# Substitutions in a minibinder against an LpdD-like protein

The target was the LpdD-like chaperone-like domain-containing protein from Erysipelotrichales.

Target sequence: MRGICMKRTIEWMGKDLVIHVYNENGHIGSVVTGEPYIKENETHVTFNTWNQLGHKDDIVATMYVKAAVMKYHCVVSCICGIHLDHITPLEMQAIFNWVKEDIKTL

Starting binder sequence: QKKKIYKLDKSFLKEREGEEGYEVLKVLYEMAELFSDDNIPNVEMEFDYDNTRYELYVDENKTPYVYFEKLN

The predicted pose of the binder on its target:
Amino acid sequence: MRGICMKRTIEWMGKDLVIHVYNENGHIGSVVTGEPYIKENETHVTFNTWNQLGHKDDIVATMYVKAAVMKYHCVVSCICGIHLDHITPLEMQAIFNWVKEDIKTL
Amino acid sequence: QKKKIYKLDKSFLKEREGEEGYEVLKVLYEMAELFSDDNIPNVEMEFDYDNTRYELYVDENKTPYVYFEKLN
Repeated sequence: MRGICMKRTIEWMGKDLVIHVYNENGHIGSVVTGEPYIKENETHVTFNTWNQLGHKDDIVATMYVKAAVMKYHCVVSCICGIHLDHITPLEMQAIFNWVKEDIKTL
Repeated sequence: QKKKIYKLDKSFLKEREGEEGYEVLKVLYEMAELFSDDNIPNVEMEFDYDNTRYELYVDENKTPYVYFEKLN
């Protein structure tokens, strides 16, 4: 199994967050933006998703946006670009496991 | 024609032990558990592997389903 070579950056834009998640050969596959709102004293997230045709990056981006909005209570936008030619199921699992662990450090 | 979609649970997985594609379905089952643990509903994934198209769907009740077909 080849290395997945994942990277993540996080930057403040005023009080809001911008997150980039990508691998070495990644290009923009998905952009997800989340906005917090309060309903019955609980924080909820409303999402807006843009996908390039045939990409699955929106799942990864959504995971980051949900976690960041619930932690920081601000607008979050995540740009995700993950590309592996002929990705295998084990590589896909490795990516999602990496994401789950990385989210703990937000 | 309608696709035949299978509920992806331990019983379905056990029935297919030793068959072609079992390891892919096992990985899909484990990913579905990850999405359920993180409360991510309505997940849809599609990918091609070993001349087979796989689709994973996790509905709003966190119930995973799978569909797969050989590619020509």

All structures and binding effects described here, however plausible, were computed rather than measured.

## The binder's second helix, loop and first strand

V27H+N39W weakened predicted binding relative to the starting design, which served as the current lead. Binder V27, in the second helix, had rested against target P89 and Q93, while loop residue N39 had formed a backbone hydrogen bond to target K66. The variant could not be placed reliably on the target, so crowding by either larger ring was only a possible explanation.

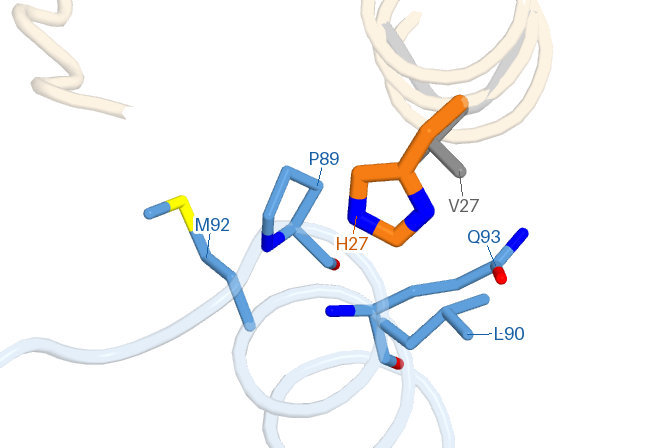
V27H overlaid on the earlier pose, with the old side chain gray, the new one orange, and target P89, L90, M92 and Q93 blue. These views use one predicted model apiece and draw its polar contacts as dashes; the discussion ignores those that don't recur across predictions.

Applied to the current lead, F47L+Y49H was predicted to disfavor binding. In the binder's first strand, F47 had contacted target M92, and Y49 had covered target T88 and P89. Smaller side chains may have buried less of this patch, although no dependable model of the new interface emerged.

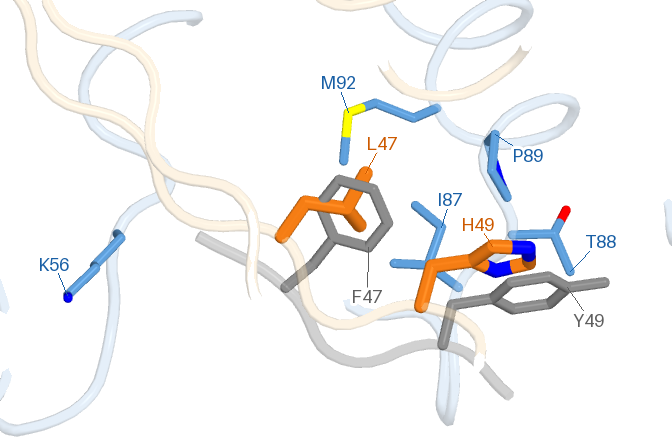
F47L+Y49H with target K56, I87, T88, P89 and M92.

The binder was altered by D37G+I40K, and its predicted grip on the target loosened. Binder D37 had only grazed target K100, whereas I40 had made a hydrophobic contact with target M63. The new contacts were uncertain, but glycine tends to destabilize helices, and a charged lysine is probably a poorer partner for methionine.

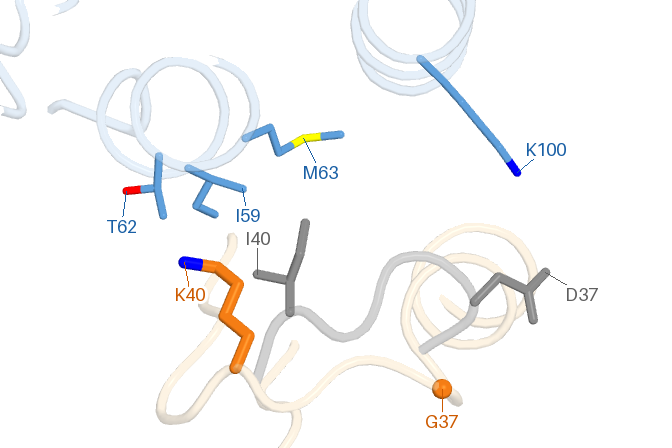
D37G+I40K overlaid on the earlier pose, with target I59, T62, M63 and K100.

When M31A+D37R was introduced, the modelled complex was weaker. Binder M31 had reached from the helix to target M92, Q93 and F96, a span that alanine could hardly fill. Arginine at binder position 37 might also have repelled target K100. Neither inference could be checked, because the variant's placement was unresolved.

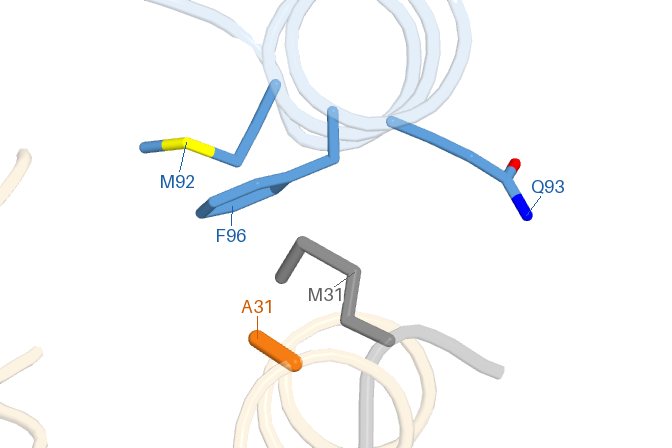
M31A with target M92, Q93 and F96.

L34N+Y49F reduced computed binding. Binder L34 had lain against target F96 and K100, where an aromatic ring and the hydrocarbon stem of lysine would be expected to suit leucine better than polar asparagine. Binder Y49, beside target T88 and P89, lost only its hydroxyl. With no trustworthy structure and two simultaneous changes, the cause remained open.

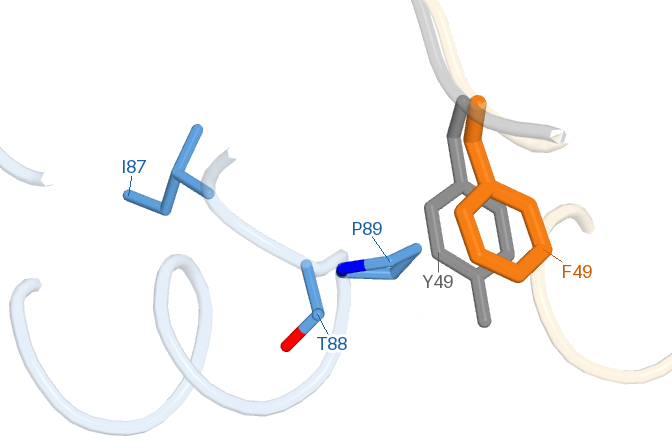
Y49F overlaid on the earlier pose, with target I87, T88 and P89.

Applied to the current lead, M31I+D48M was roughly binding-neutral in the prediction and was not carried forward. Binder D48, in the strand, had made no consistent target contact. Isoleucine may have preserved enough of the hydrophobic character of binder M31 beside target M92 and F96, though the new arrangement was uncertain.

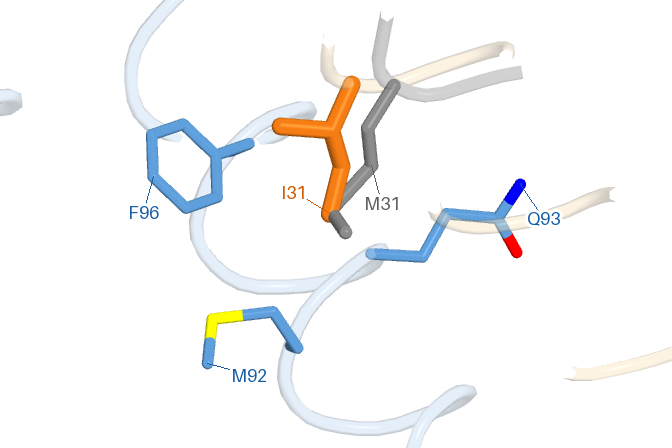
M31I with target M92, Q93 and F96.

The binder was next altered by V24W+F35I, which loosened its predicted hold. Along its helix, V24 had met target P89, and F35 had met target I59 and F96. Tryptophan may have been too bulky for the first site, or isoleucine too short for the second; the model was too uncertain to decide.

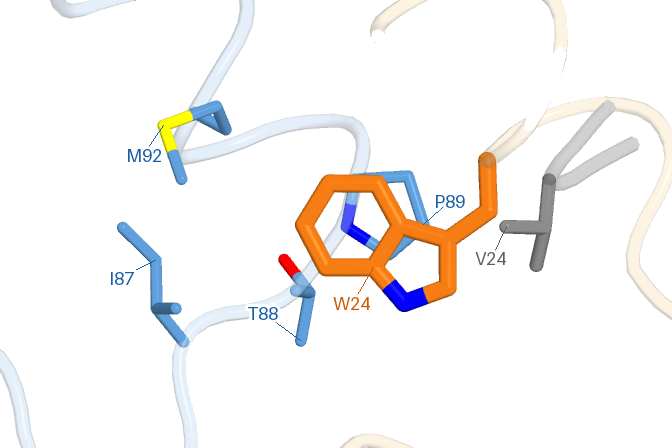
V24W with target I87, T88, P89 and M92.

When M31Q+D37A was introduced, the complex was predicted to be weaker. Glutamine resembles methionine in length, but it put a polar amide where binder M31 had met target M92, Q93 and F96. Alanine replaced an acid that had only brushed target K100. Lost hydrophobic contact was a reasonable inference, with no reliable structure to confirm it.

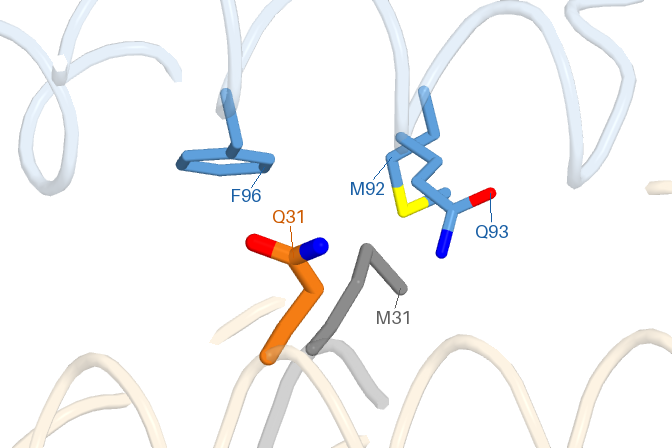
M31Q with target M92, Q93 and F96.

V24L+D37Q weakened modelled binding. Leucine enlarged the binder side chain next to target P89, and glutamine removed a negative charge near target K100. The variant's contacts could not be established, and the old ones did not explain the cost of such modest changes.

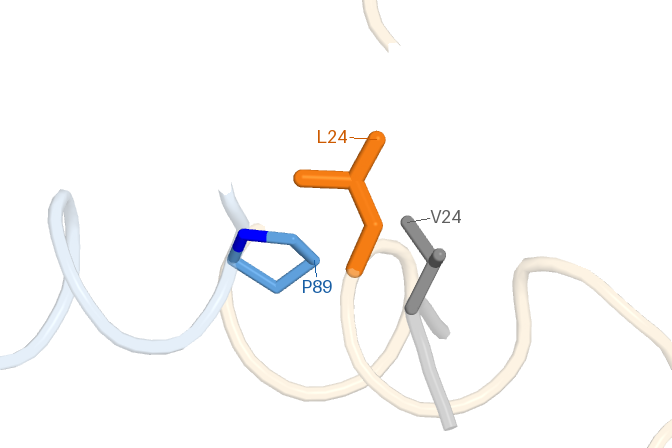
V24L with target P89.

Applied to the current lead, still the starting design, F35I+Y49W disfavored binding in the prediction. The binder lost its aromatic ring beside target I59 and F96 and acquired a larger one where Y49 had met target T88 and P89. Its placement was again unclear. Both designs containing F35I had fared worse, but neither isolated that substitution.

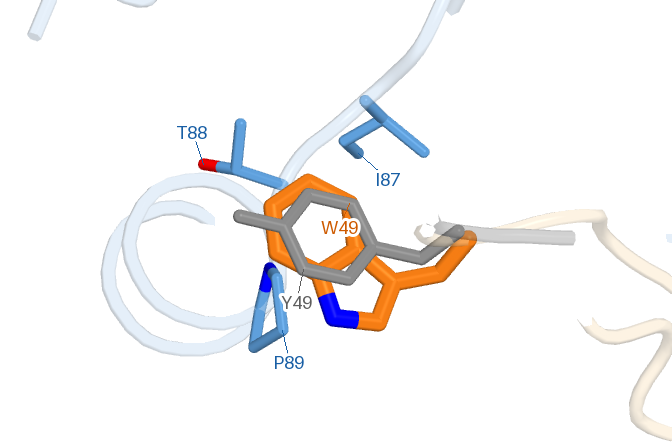
Y49W with target I87, T88 and P89.

## The helical face and neighboring strand around target M92 and F96

The binder was altered by V27A+L34I. Its predicted grip was thereby greatly tightened, and this design became the current lead. Binder A27 contacted target L90 and Q93, where valine had contacted P89 and Q93. Binder I34 retained leucine's partners, target F96 and K100. Elsewhere, binder E30 gained packing against target Q93 and binder F47 against target T88, while binder M45 lost contact with target I59.

A smaller side chain at one position and a reshaped hydrophobe at the other may have let the helix seat more snugly. The gain belonged to the pair, since neither substitution was tested alone.

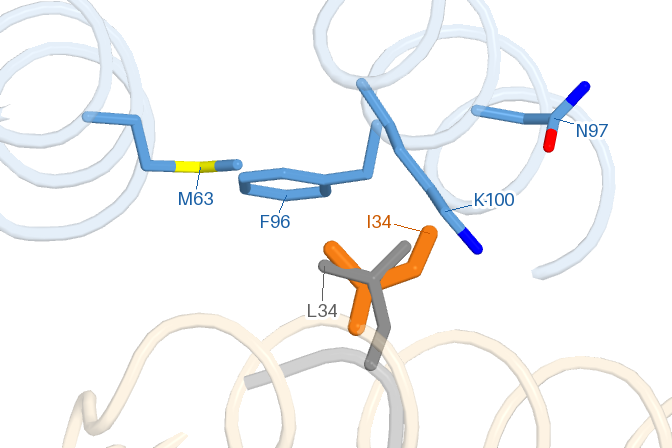
L34I with target M63, F96, N97 and K100.

When F35L+F47Y was introduced into this lead, the modelled complex was far weaker. Binder L35 still met target I59 but no longer reached F96. Binder Y47 kept contact with target M92, touched target I87 and hydrogen-bonded to its backbone, but gave up target T88 and P89. Binder A27 also lost target L90, although binder M45 regained target I59. The new interactions apparently did not repay the lost packing.

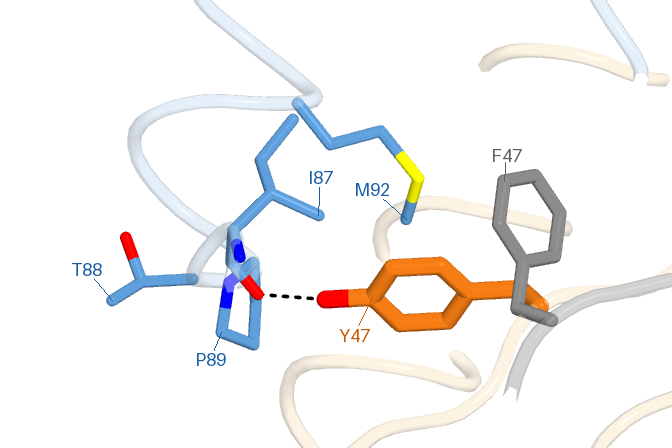
F47Y with target I87, T88, P89 and M92, the old binder overlaid on the new pose.

I34Y+M45W sharply weakened predicted binding. Binder I34 in the helix and M45 in the strand had both contacted target F96, with target K100 and M92 as their respective additional partners. Larger rings may have overcrowded this shared site, but the variant had no well-defined bound position.

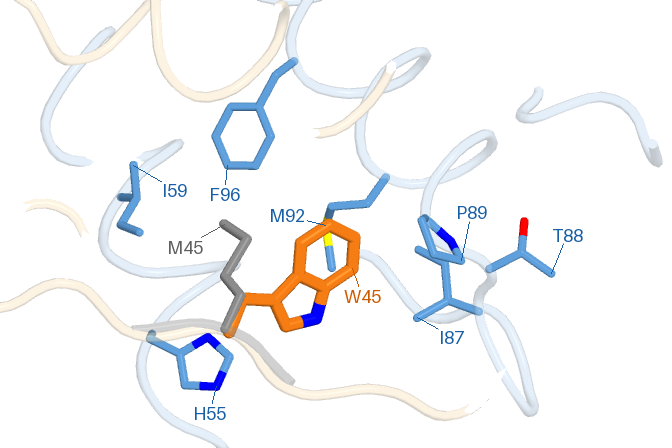
M45W overlaid on the earlier pose, with target H55, I59, I87, T88, P89, M92 and F96.

## The ends of the binder's second helix

Applied to the current lead, E23F+N39E was predicted to disfavor binding strongly. In that lead, binder E23 made only marginal contact with target L90, as did binder N39 with target K66. These faint contacts did not explain so large a loss, and the new ones could not be determined.

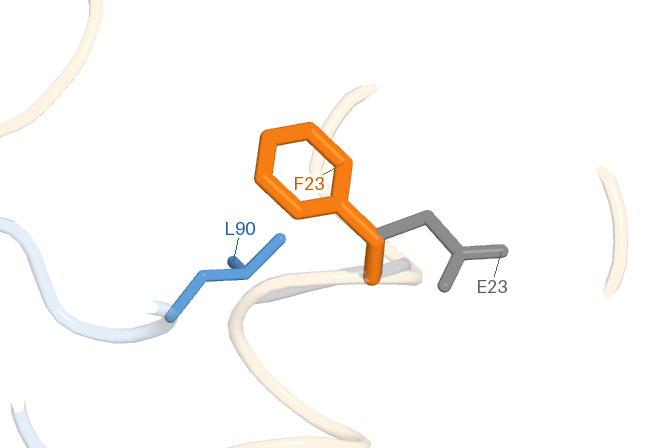
E23F overlaid on the earlier pose, with target L90.

The binder was altered by D37E+D38F. Its computed grip tightened, and this design became the current lead. Where binder D37 had scarcely reached target K100, the longer E37 formed a salt bridge with it. Binder F38 kept the backbone hydrogen bond that D38 had made to target K66, and added contacts with target M63, K100 and I103. Binder I34 also gained target M63, and binder N39 recovered its backbone hydrogen bond to target K66.

Charge pairing and burial of a largely nonpolar patch may both have contributed. The earlier designs with glycine, arginine, alanine or glutamine at binder position 37 had all fared worse. That pattern fitted a preference for an acid, although each design carried a second substitution.

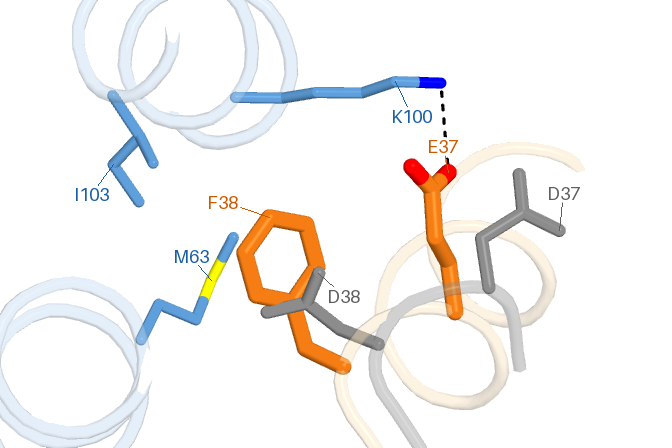
D37E+D38F with target M63, K100 and I103.

## The patch around target I59

When F35L+M45L was introduced, the predicted strength of the complex was little different, and the current lead was retained. Binder L35 kept target F96 but lost I59, while binder L45 exchanged target M92 and F96 for K56 and I59. Binder M31 and I34 gained target P89 and N97, respectively, whereas binder A27 and I40 lost target L90 and I59. The packing seemed to have been redistributed with little net effect, suggesting that an aromatic ring at binder position 35 was not indispensable.

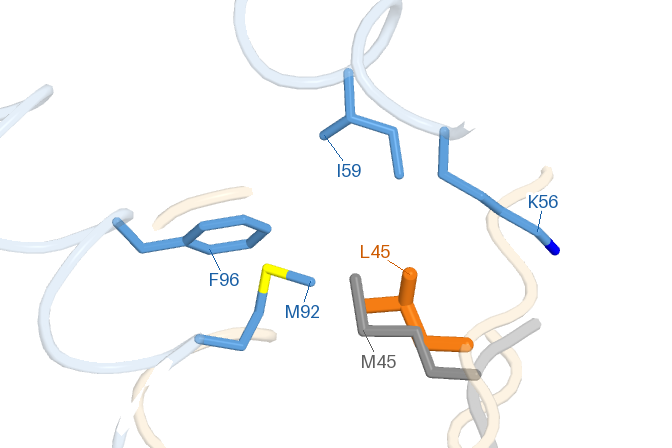
M45L with target K56, I59, M92 and F96.

## The whole interface

The best design overall carried V27A+L34I+D37E+D38F and was predicted to bind far better than the starting design, with a confidently modelled interface.

Final binder sequence: QKKKIYKLDKSFLKEREGEEGYEVLKALYEMAEIFSEFNIPNVEMEFDYDNTRYELYVDENKTPYVYFEKLN

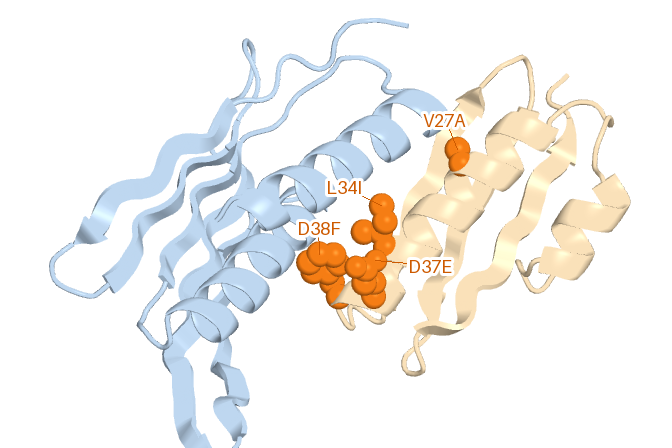
The final complex, with the target pale blue, the binder pale orange, and the side chains that differ from the start as orange spheres.

The predictions favored a hydrophobic center, with binder M31, I34, F35 and M45 gathered around target F96, and binder I40 and V43 extending the surface over target I59. At one end, they favored small side chains at binder positions 24 and 27 near target P89 and L90, with aromatic binder F47 and Y49 over target T88 and P89. At the other, they favored glutamate at binder position 37, paired with target K100, together with phenylalanine at 38 against target M63 and I103. Hydrogen bonds bordered this surface: binder E30 to target Q93, and backbone bonds from binder F38 and N39 to target K66 and from binder E44 to target K56.

Because substitutions came in pairs, the features to avoid remained inferences. Weaker predicted binding accompanied polar side chains at binder positions 31, 34 and 40, alanine at 31, added bulk at 24, 27, 34 or 45, and loss of the acid at 37. It also accompanied F35I and every replacement tried for binder N39, F47 or Y49. Overall, the predictions favored closely fitting hydrophobes in the center, with a longer acid and an added ring at the helix end beside target K100.